Mutating a nanobody against a Bacteroidota four-helix bundle

The target is a four-helix bundle protein from Bacteroidota, or possibly one domain of it: MKIDRPYEQLPVWKNLMEFVKMIYMVTSTFPPDEKEGITRKLRNSVTDIPVFIASGVSSRISIDSKPFLQQASSALMQTETLLLISMHLSIIQASEFESFQNQILVLNDELQQLIIRIDRKFN

The starting binder is a nanobody of 121 residues: QVQLQESGGGLVQAGGSLRLSCAASGTLTSNADMGWYRQAPGKEREFVAAILYVGLPVYADSVKGRFTISRDNAKNTVYLQMNSLKPEDTAVYYCAVDDQDPVTREITRYWGQGTQVTVSS

Folding the sequences together gives this model.
Amino acid sequence: MKIDRPYEQLPVWKNLMEFVKMIYMVTSTFPPDEKEGITRKLRNSVTDIPVFIASGVSSRISIDSKPFLQQASSALMQTETLLLISMHLSIIQASEFESFQNQILVLNDELQQLIIRIDRKFN
Amino acid sequence: QVQLQESGGGLVQAGGSLRLSCAASGTLTSNADMGWYRQAPGKEREFVAAILYVGLPVYADSVKGRFTISRDNAKNTVYLQMNSLKPEDTAVYYCAVDDQDPVTREITRYWGQGTQVTVSS
Repeated sequence: MKIDRPYEQLPVWKNLMEFVKMIYMVTSTFPPDEKEGITRKLRNSVTDIPVFIASGVSSRISIDSKPFLQQASSALMQTETLLLISMHLSIIQASEFESFQNQILVLNDELQQLIIRIDRKFN
Repeated sequence: QVQLQESGGGLVQAGGSLRLSCAASGTLTSNADMGWYRQAPGKEREFVAAILYVGLPVYADSVKGRFTISRDNAKNTVYLQMNSLKPEDTAVYYCAVDDQDPVTREITRYWGQGTQVTVSS
């Protein structure tokens, strides 16, 4: 029986789970030569995002949650950079990159708003 | 204009419990965080706990595990259950609301008048 964690109710969490799925789907079509290259890097960076969120909010949130949420934001930007590289290598099309970038803008905004709200409580 | 009405303060023996309530009247956006701050004599006001508009609680380290924040969205009321109270918890407790305009992103903070909590040893 699945136990629901509080952070699973965050809008950023729901959008992020879909985004992770989409990265796995698109990277399944990447050249086999990239299995240990960009494919691995993308899958590592995109899965780090929810892992850092969970680490930051797995217990009751405090000011100590902020560095973990900042690490999640950093992993999101790493994912964007790897997607940009994939576009410049012609592994994905510009329209695919733009679609992912639009999702990343929404995810990053949601992460930054959460960080700001936590920070404002303590400052 | 938002007005905050606190209740539930009082005198309690160390180890005891109190439950604070704060009802907000007026119009809040759907992006309002509700919470509690406290100020002991001779000290600066400090954060205690808040519940974010997404339902996620935030706690100061000094109260984590002893205090529980909850919210009734239908009543625009936030509750602070304070257990295992210590003399160090003695303070005036202030309700606070951070109400964000979802379009402009501007946050307005509203304060209650405060309620005294005294924990005797």

The site on the target includes a helical stretch from D109 to F122, containing the basic R117, R120 and K121, along with residues between P6 and P11 and a loop around R60 and I61. Numbering runs sequentially along each chain, without an antibody scheme, and every mutation is in the binder. All structures and outcomes here come from computation, with nothing measured by experiment.

Evaluate L to R at position 56 together with Y to W at position 59: better binder, worse binder, or equivalent? A far worse binder than the start, by prediction. In the starting CDR2, L56 rests against target P6, L10 and I61, while Y59 lies against target R60 and shares a backbone hydrogen bond with I61. The variant cannot be placed reliably. A charge in that nonpolar patch may be responsible, but the two mutations are not separated.

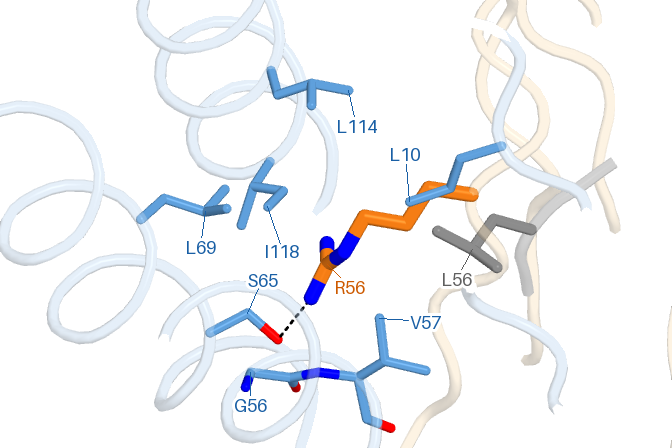
L to R at position 56, with the old side chain gray, the new one orange, and target residues including L10, L114 and I118 blue. In every panel, a dashed line is a polar contact in that particular model; the description keeps to bonds found in a majority of the models.

How does the variant with Y to F at position 53 bind compared with the best design so far? It is predicted to bind about as well. Either ring at this CDR2 position lies against target R117, so the hydroxyl appears dispensable. The starting design stays.

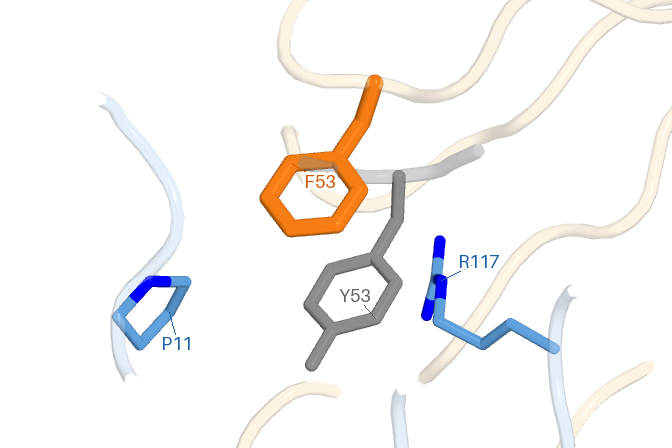
Y to F at position 53, with target P11 and R117.

Does pairing Y to F at position 53 with L to I at position 56 favor binding or disfavor it? Neither, the prediction suggests. Binder I56 keeps leucine's partners and adds target Y7, and binder F53 reaches target P11, but a framework hydrogen bond to target R60 disappears. These conservative swaps seem to preserve the fit, and neither is kept.

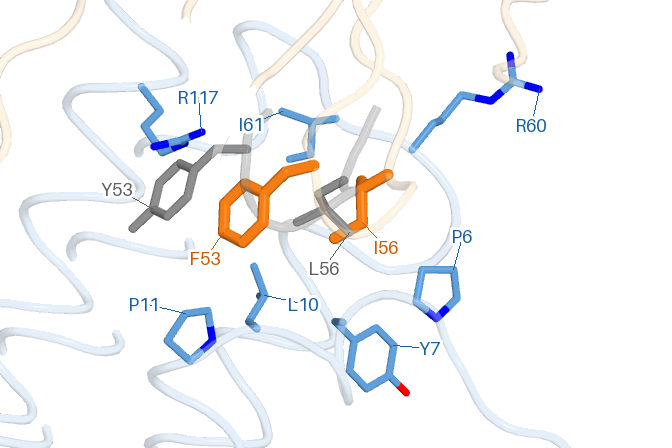
L to I at position 56 and Y to F at position 53, with target residues including Y7, P11, I61 and R117.

Would you expect D to S at position 33 to make binding tighter or looser? Much looser, as modelled. D33 in CDR1 forms salt bridges with target R117 and K121. Serine is short and neutral, and the loss of that charge pairing probably explains why no dependable pose emerges.

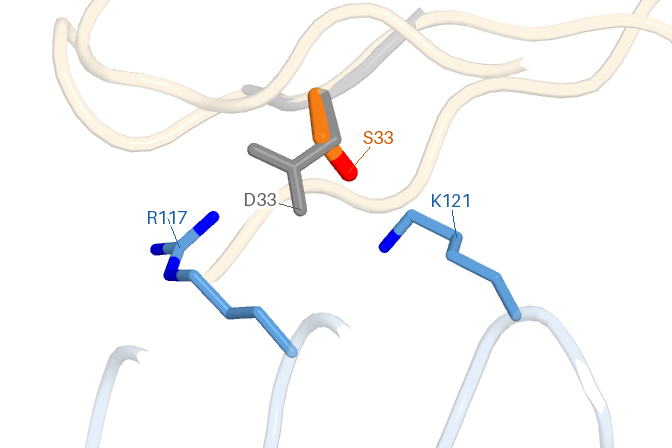
D to S at position 33, laid onto the earlier pose, with target R117 and K121.

Which better describes the variant with R to D at position 105: a stronger binder or a weaker one? Neither; its predicted binding is about equivalent. R105 in CDR3 forms a salt bridge with target D109 and touches Q113, whereas aspartate puts a like charge beside D109. The contacts alone do not explain why this costs so little. Arginine stays.

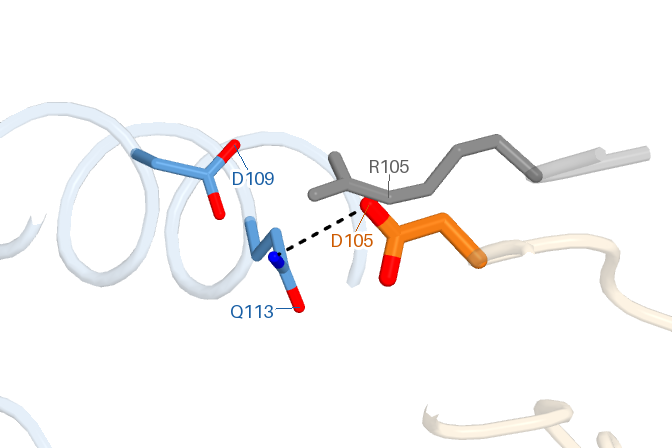
R to D at position 105, with target D109 and Q113.

Evaluate V to T at position 58: better, worse, or equivalent? Worse, according to the prediction. V58 in CDR2 nestles against target I61 and F122. Threonine gains a hydrogen bond to the I61 backbone but loses F122, and binder Y59 loses its own backbone bond to I61. A polar group seems a poor trade for nonpolar contact here.

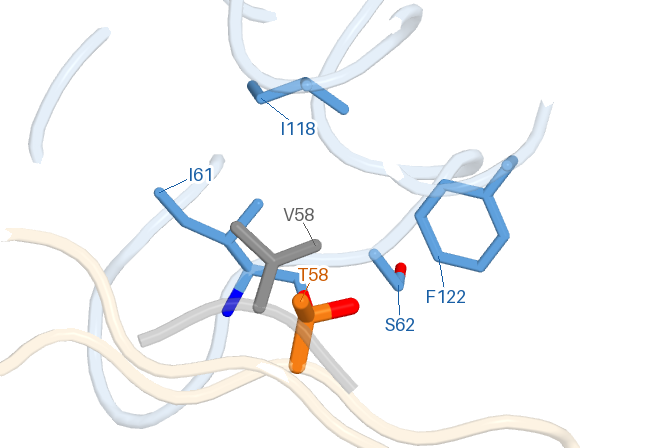
V to T at position 58, with target I61, S62, I118 and F122.

How does the variant with D to N at position 33 compare with the best design so far? It is predicted to bind far more weakly. Asparagine nearly matches aspartate in shape but cannot form its salt bridges to target R117 and K121, and the complex becomes uncertain. Taken with serine, this points to the negative charge as what matters.

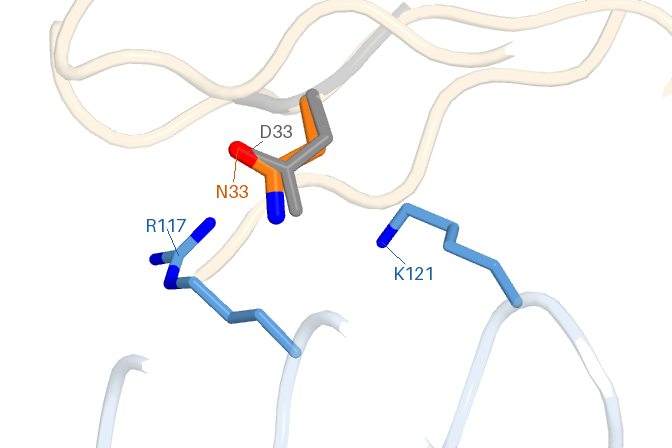
D to N at position 33, laid onto the earlier pose, with target R117 and K121.

Does L to Y at position 52, combined with Y to R at position 59, favor binding or disfavor it? It strongly disfavors predicted binding. L52 in CDR2 only grazes target L114, R117, I118 and K121, and binder Y59 leans on target R60. No trustworthy pose remains. Tyrosine might crowd the helix, or arginine might repel R60, but this round cannot distinguish them.

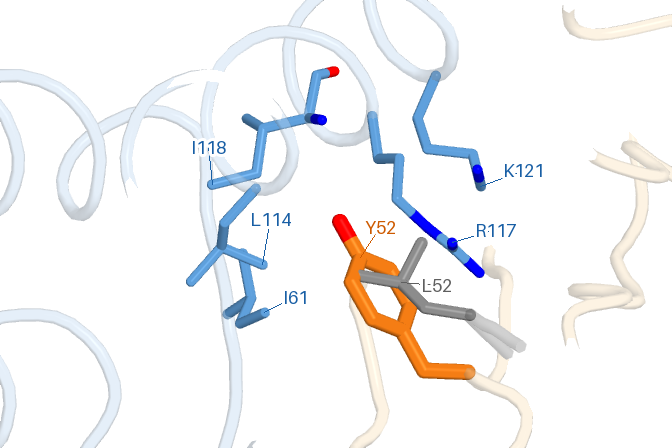
L to Y at position 52, with target I61, L114, R117, I118 and K121.

Would you expect tighter or looser binding from Y to W at position 53? Tighter, by prediction, and this becomes the best design so far. Tryptophan keeps the contact with target R117 and extends to Q113, while binder D98 gains a salt bridge with target R120. Since phenylalanine makes little difference, the broader ring is the likely advantage.

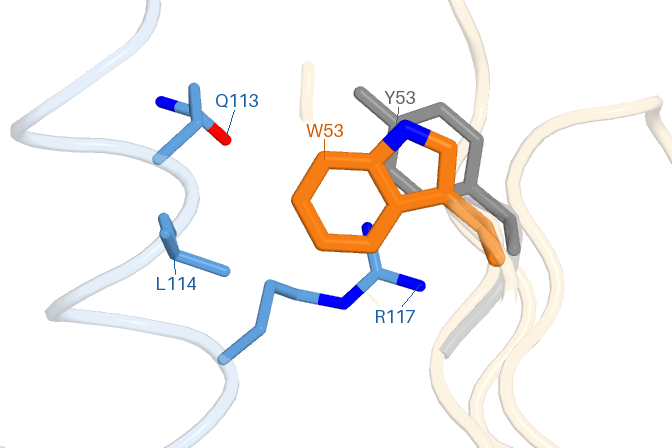
Y to W at position 53, with target Q113, L114 and R117.

Which describes the variant with L to D at position 56 and Q to R at position 100: stronger or weaker? Much weaker, as computed. Binder L56 occupies a nonpolar patch, and Q100 in CDR3 hydrogen-bonds to target Q113 and R117. The variant finds no convincing placement. Burying aspartate or bringing arginine near R117 could each be costly.

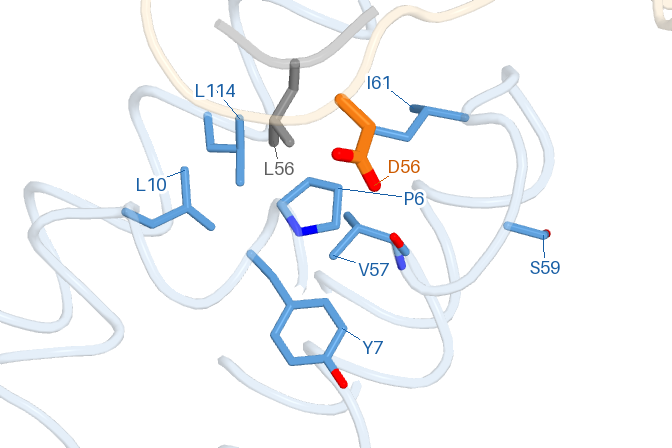
L to D at position 56, laid onto the earlier pose, with target residues including P6, L10 and I61.

Evaluate Q to Y at position 100: better binder, worse binder, or equivalent? A better predicted binder, and the mutation is carried forward alongside W53. Hydrogen bonds to target Q113 and R117 give way to packing against the same residues. Binder N31 gains a hydrogen bond to R117, and binder R105 and I107 reach target I116, although the salt bridge to target R120 goes. The ring probably suits the carbon stems of these long polar side chains.

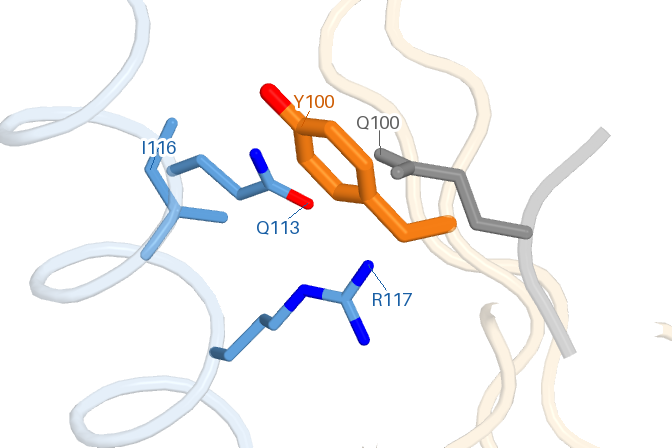
Q to Y at position 100, with target Q113, I116 and R117.

How does the variant with V to Y at position 58 bind relative to the best design so far? More weakly, the model predicts. Tyrosine keeps target I61 and reaches I118 and K121 but, like threonine, loses F122. Binder W53, Y59 and R105 also shed contacts, suggesting that the bulky ring disturbs the wider fit.

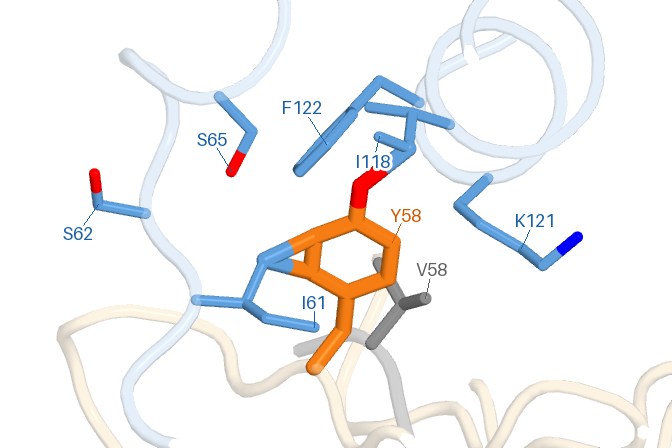
V to Y at position 58, with target residues including I61, I118, K121 and F122.

Does D to T at position 98 favor binding or disfavor it? It disfavors it heavily in the prediction. D98 in CDR3 forms a salt bridge with target K121. Threonine makes no lasting contact and the nanobody adopts a different pose, so the bridge probably helps fix its orientation.

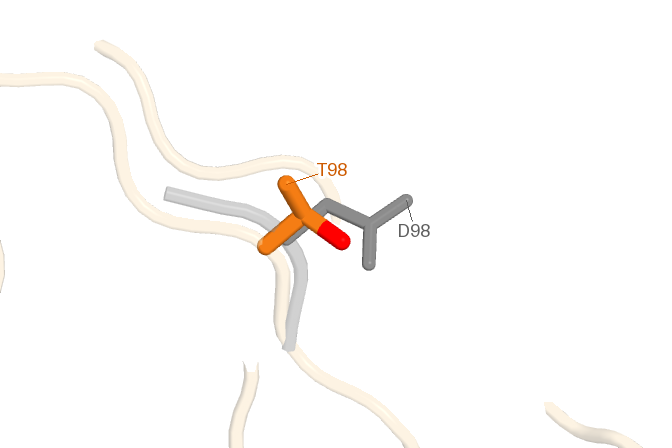
D to T at position 98, with the earlier binder laid onto the variant's pose and no target residue near enough to draw.

Would you expect V to M at position 54 plus V to L at position 58 to tighten or loosen binding? They are predicted to tighten it, and both are kept. M54 in CDR2 touches target P11, as valine does. Binder L58 retains target I61 and F122 and adds S62 and K121. Nearby, binder L52 gains target I61 and binder W53 gains target P11, while binder L56 loses target L10 and I61. Leucine's longer reach may help, but neither mutation is tested alone.

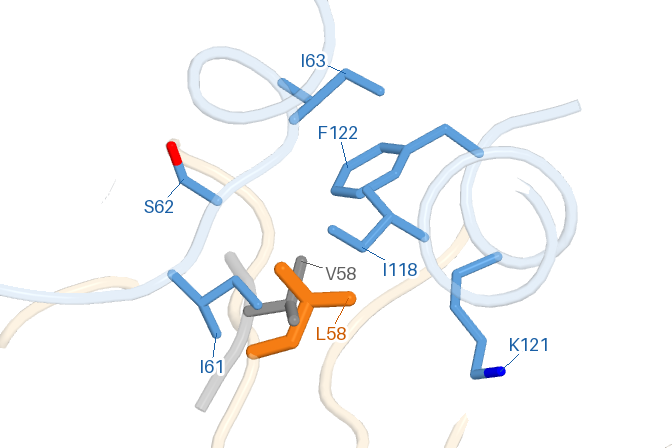
V to L at position 58, with target residues including I61, S62, K121 and F122.

Which better describes D to T at position 98 in this updated design: a stronger binder or a weaker one? A far weaker one, by prediction. The salt bridge to target K121 again vanishes with nothing in its place, the pose shifts, and binder W53 and Y100 both leave target Q113. The added packing apparently cannot replace this charge pair.

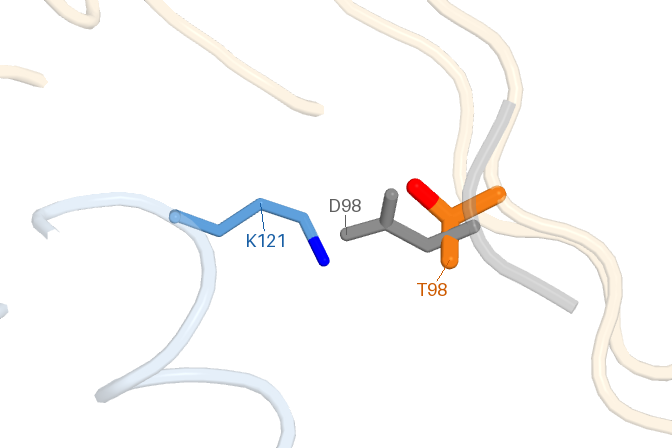
D to T at position 98, with target K121.

Evaluate Y to L at position 100: better, worse, or equivalent? About equivalent in predicted binding, so tyrosine stays. Leucine covers the same target residues, Q113 and R117, which suggests that this position rewards nonpolar surface without requiring an aromatic ring.

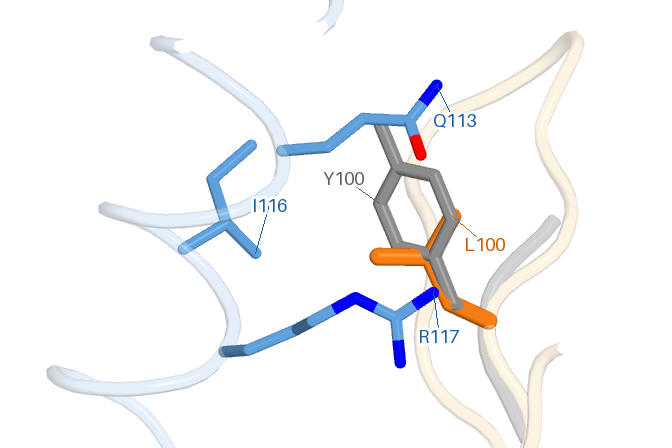
Y to L at position 100, with target Q113, I116 and R117.

The best design overall carries W53, M54, L58 and Y100, and is predicted to bind far better than the start: QVQLQESGGGLVQAGGSLRLSCAASGTLTSNADMGWYRQAPGKEREFVAAILWMGLPLYADSVKGRFTISRDNAKNTVYLQMNSLKPEDTAVYYCAVDDYDPVTREITRYWGQGTQVTVSS

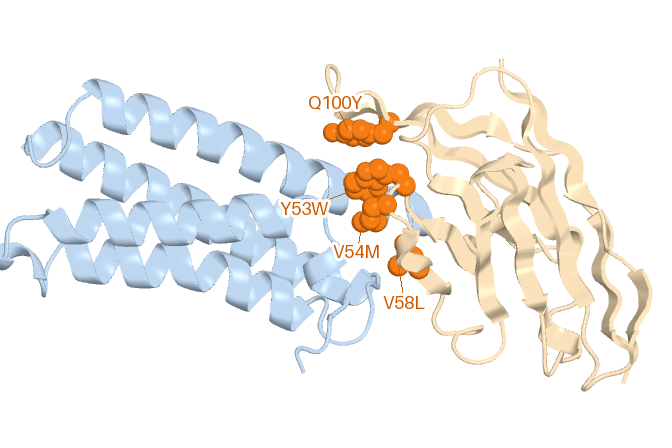
The final complex, with the target pale blue, the binder pale orange, and side chains that differ from the start as orange spheres.

Against this target, the predictions favor an acidic anchor surrounded by nonpolar packing. Binder D33 pairs with target R117 and K121, and binder D98 with K121; every neutral replacement tried fares far worse. The salt bridge from binder position 105, by contrast, seems expendable. Along the target helix, the predictions favor tryptophan at binder position 53 and tyrosine or leucine at 100. Binder position 58 suits an aliphatic side chain touching both target I61 and F122, with leucine doing best in company with methionine at 54.

The predictions argue against neutralizing either anchoring aspartate and against threonine or tyrosine at 58. Charges at 56, tyrosine at 52, arginine at 100, and tryptophan or arginine at 59 also call for caution, though each is tested only as part of a pair.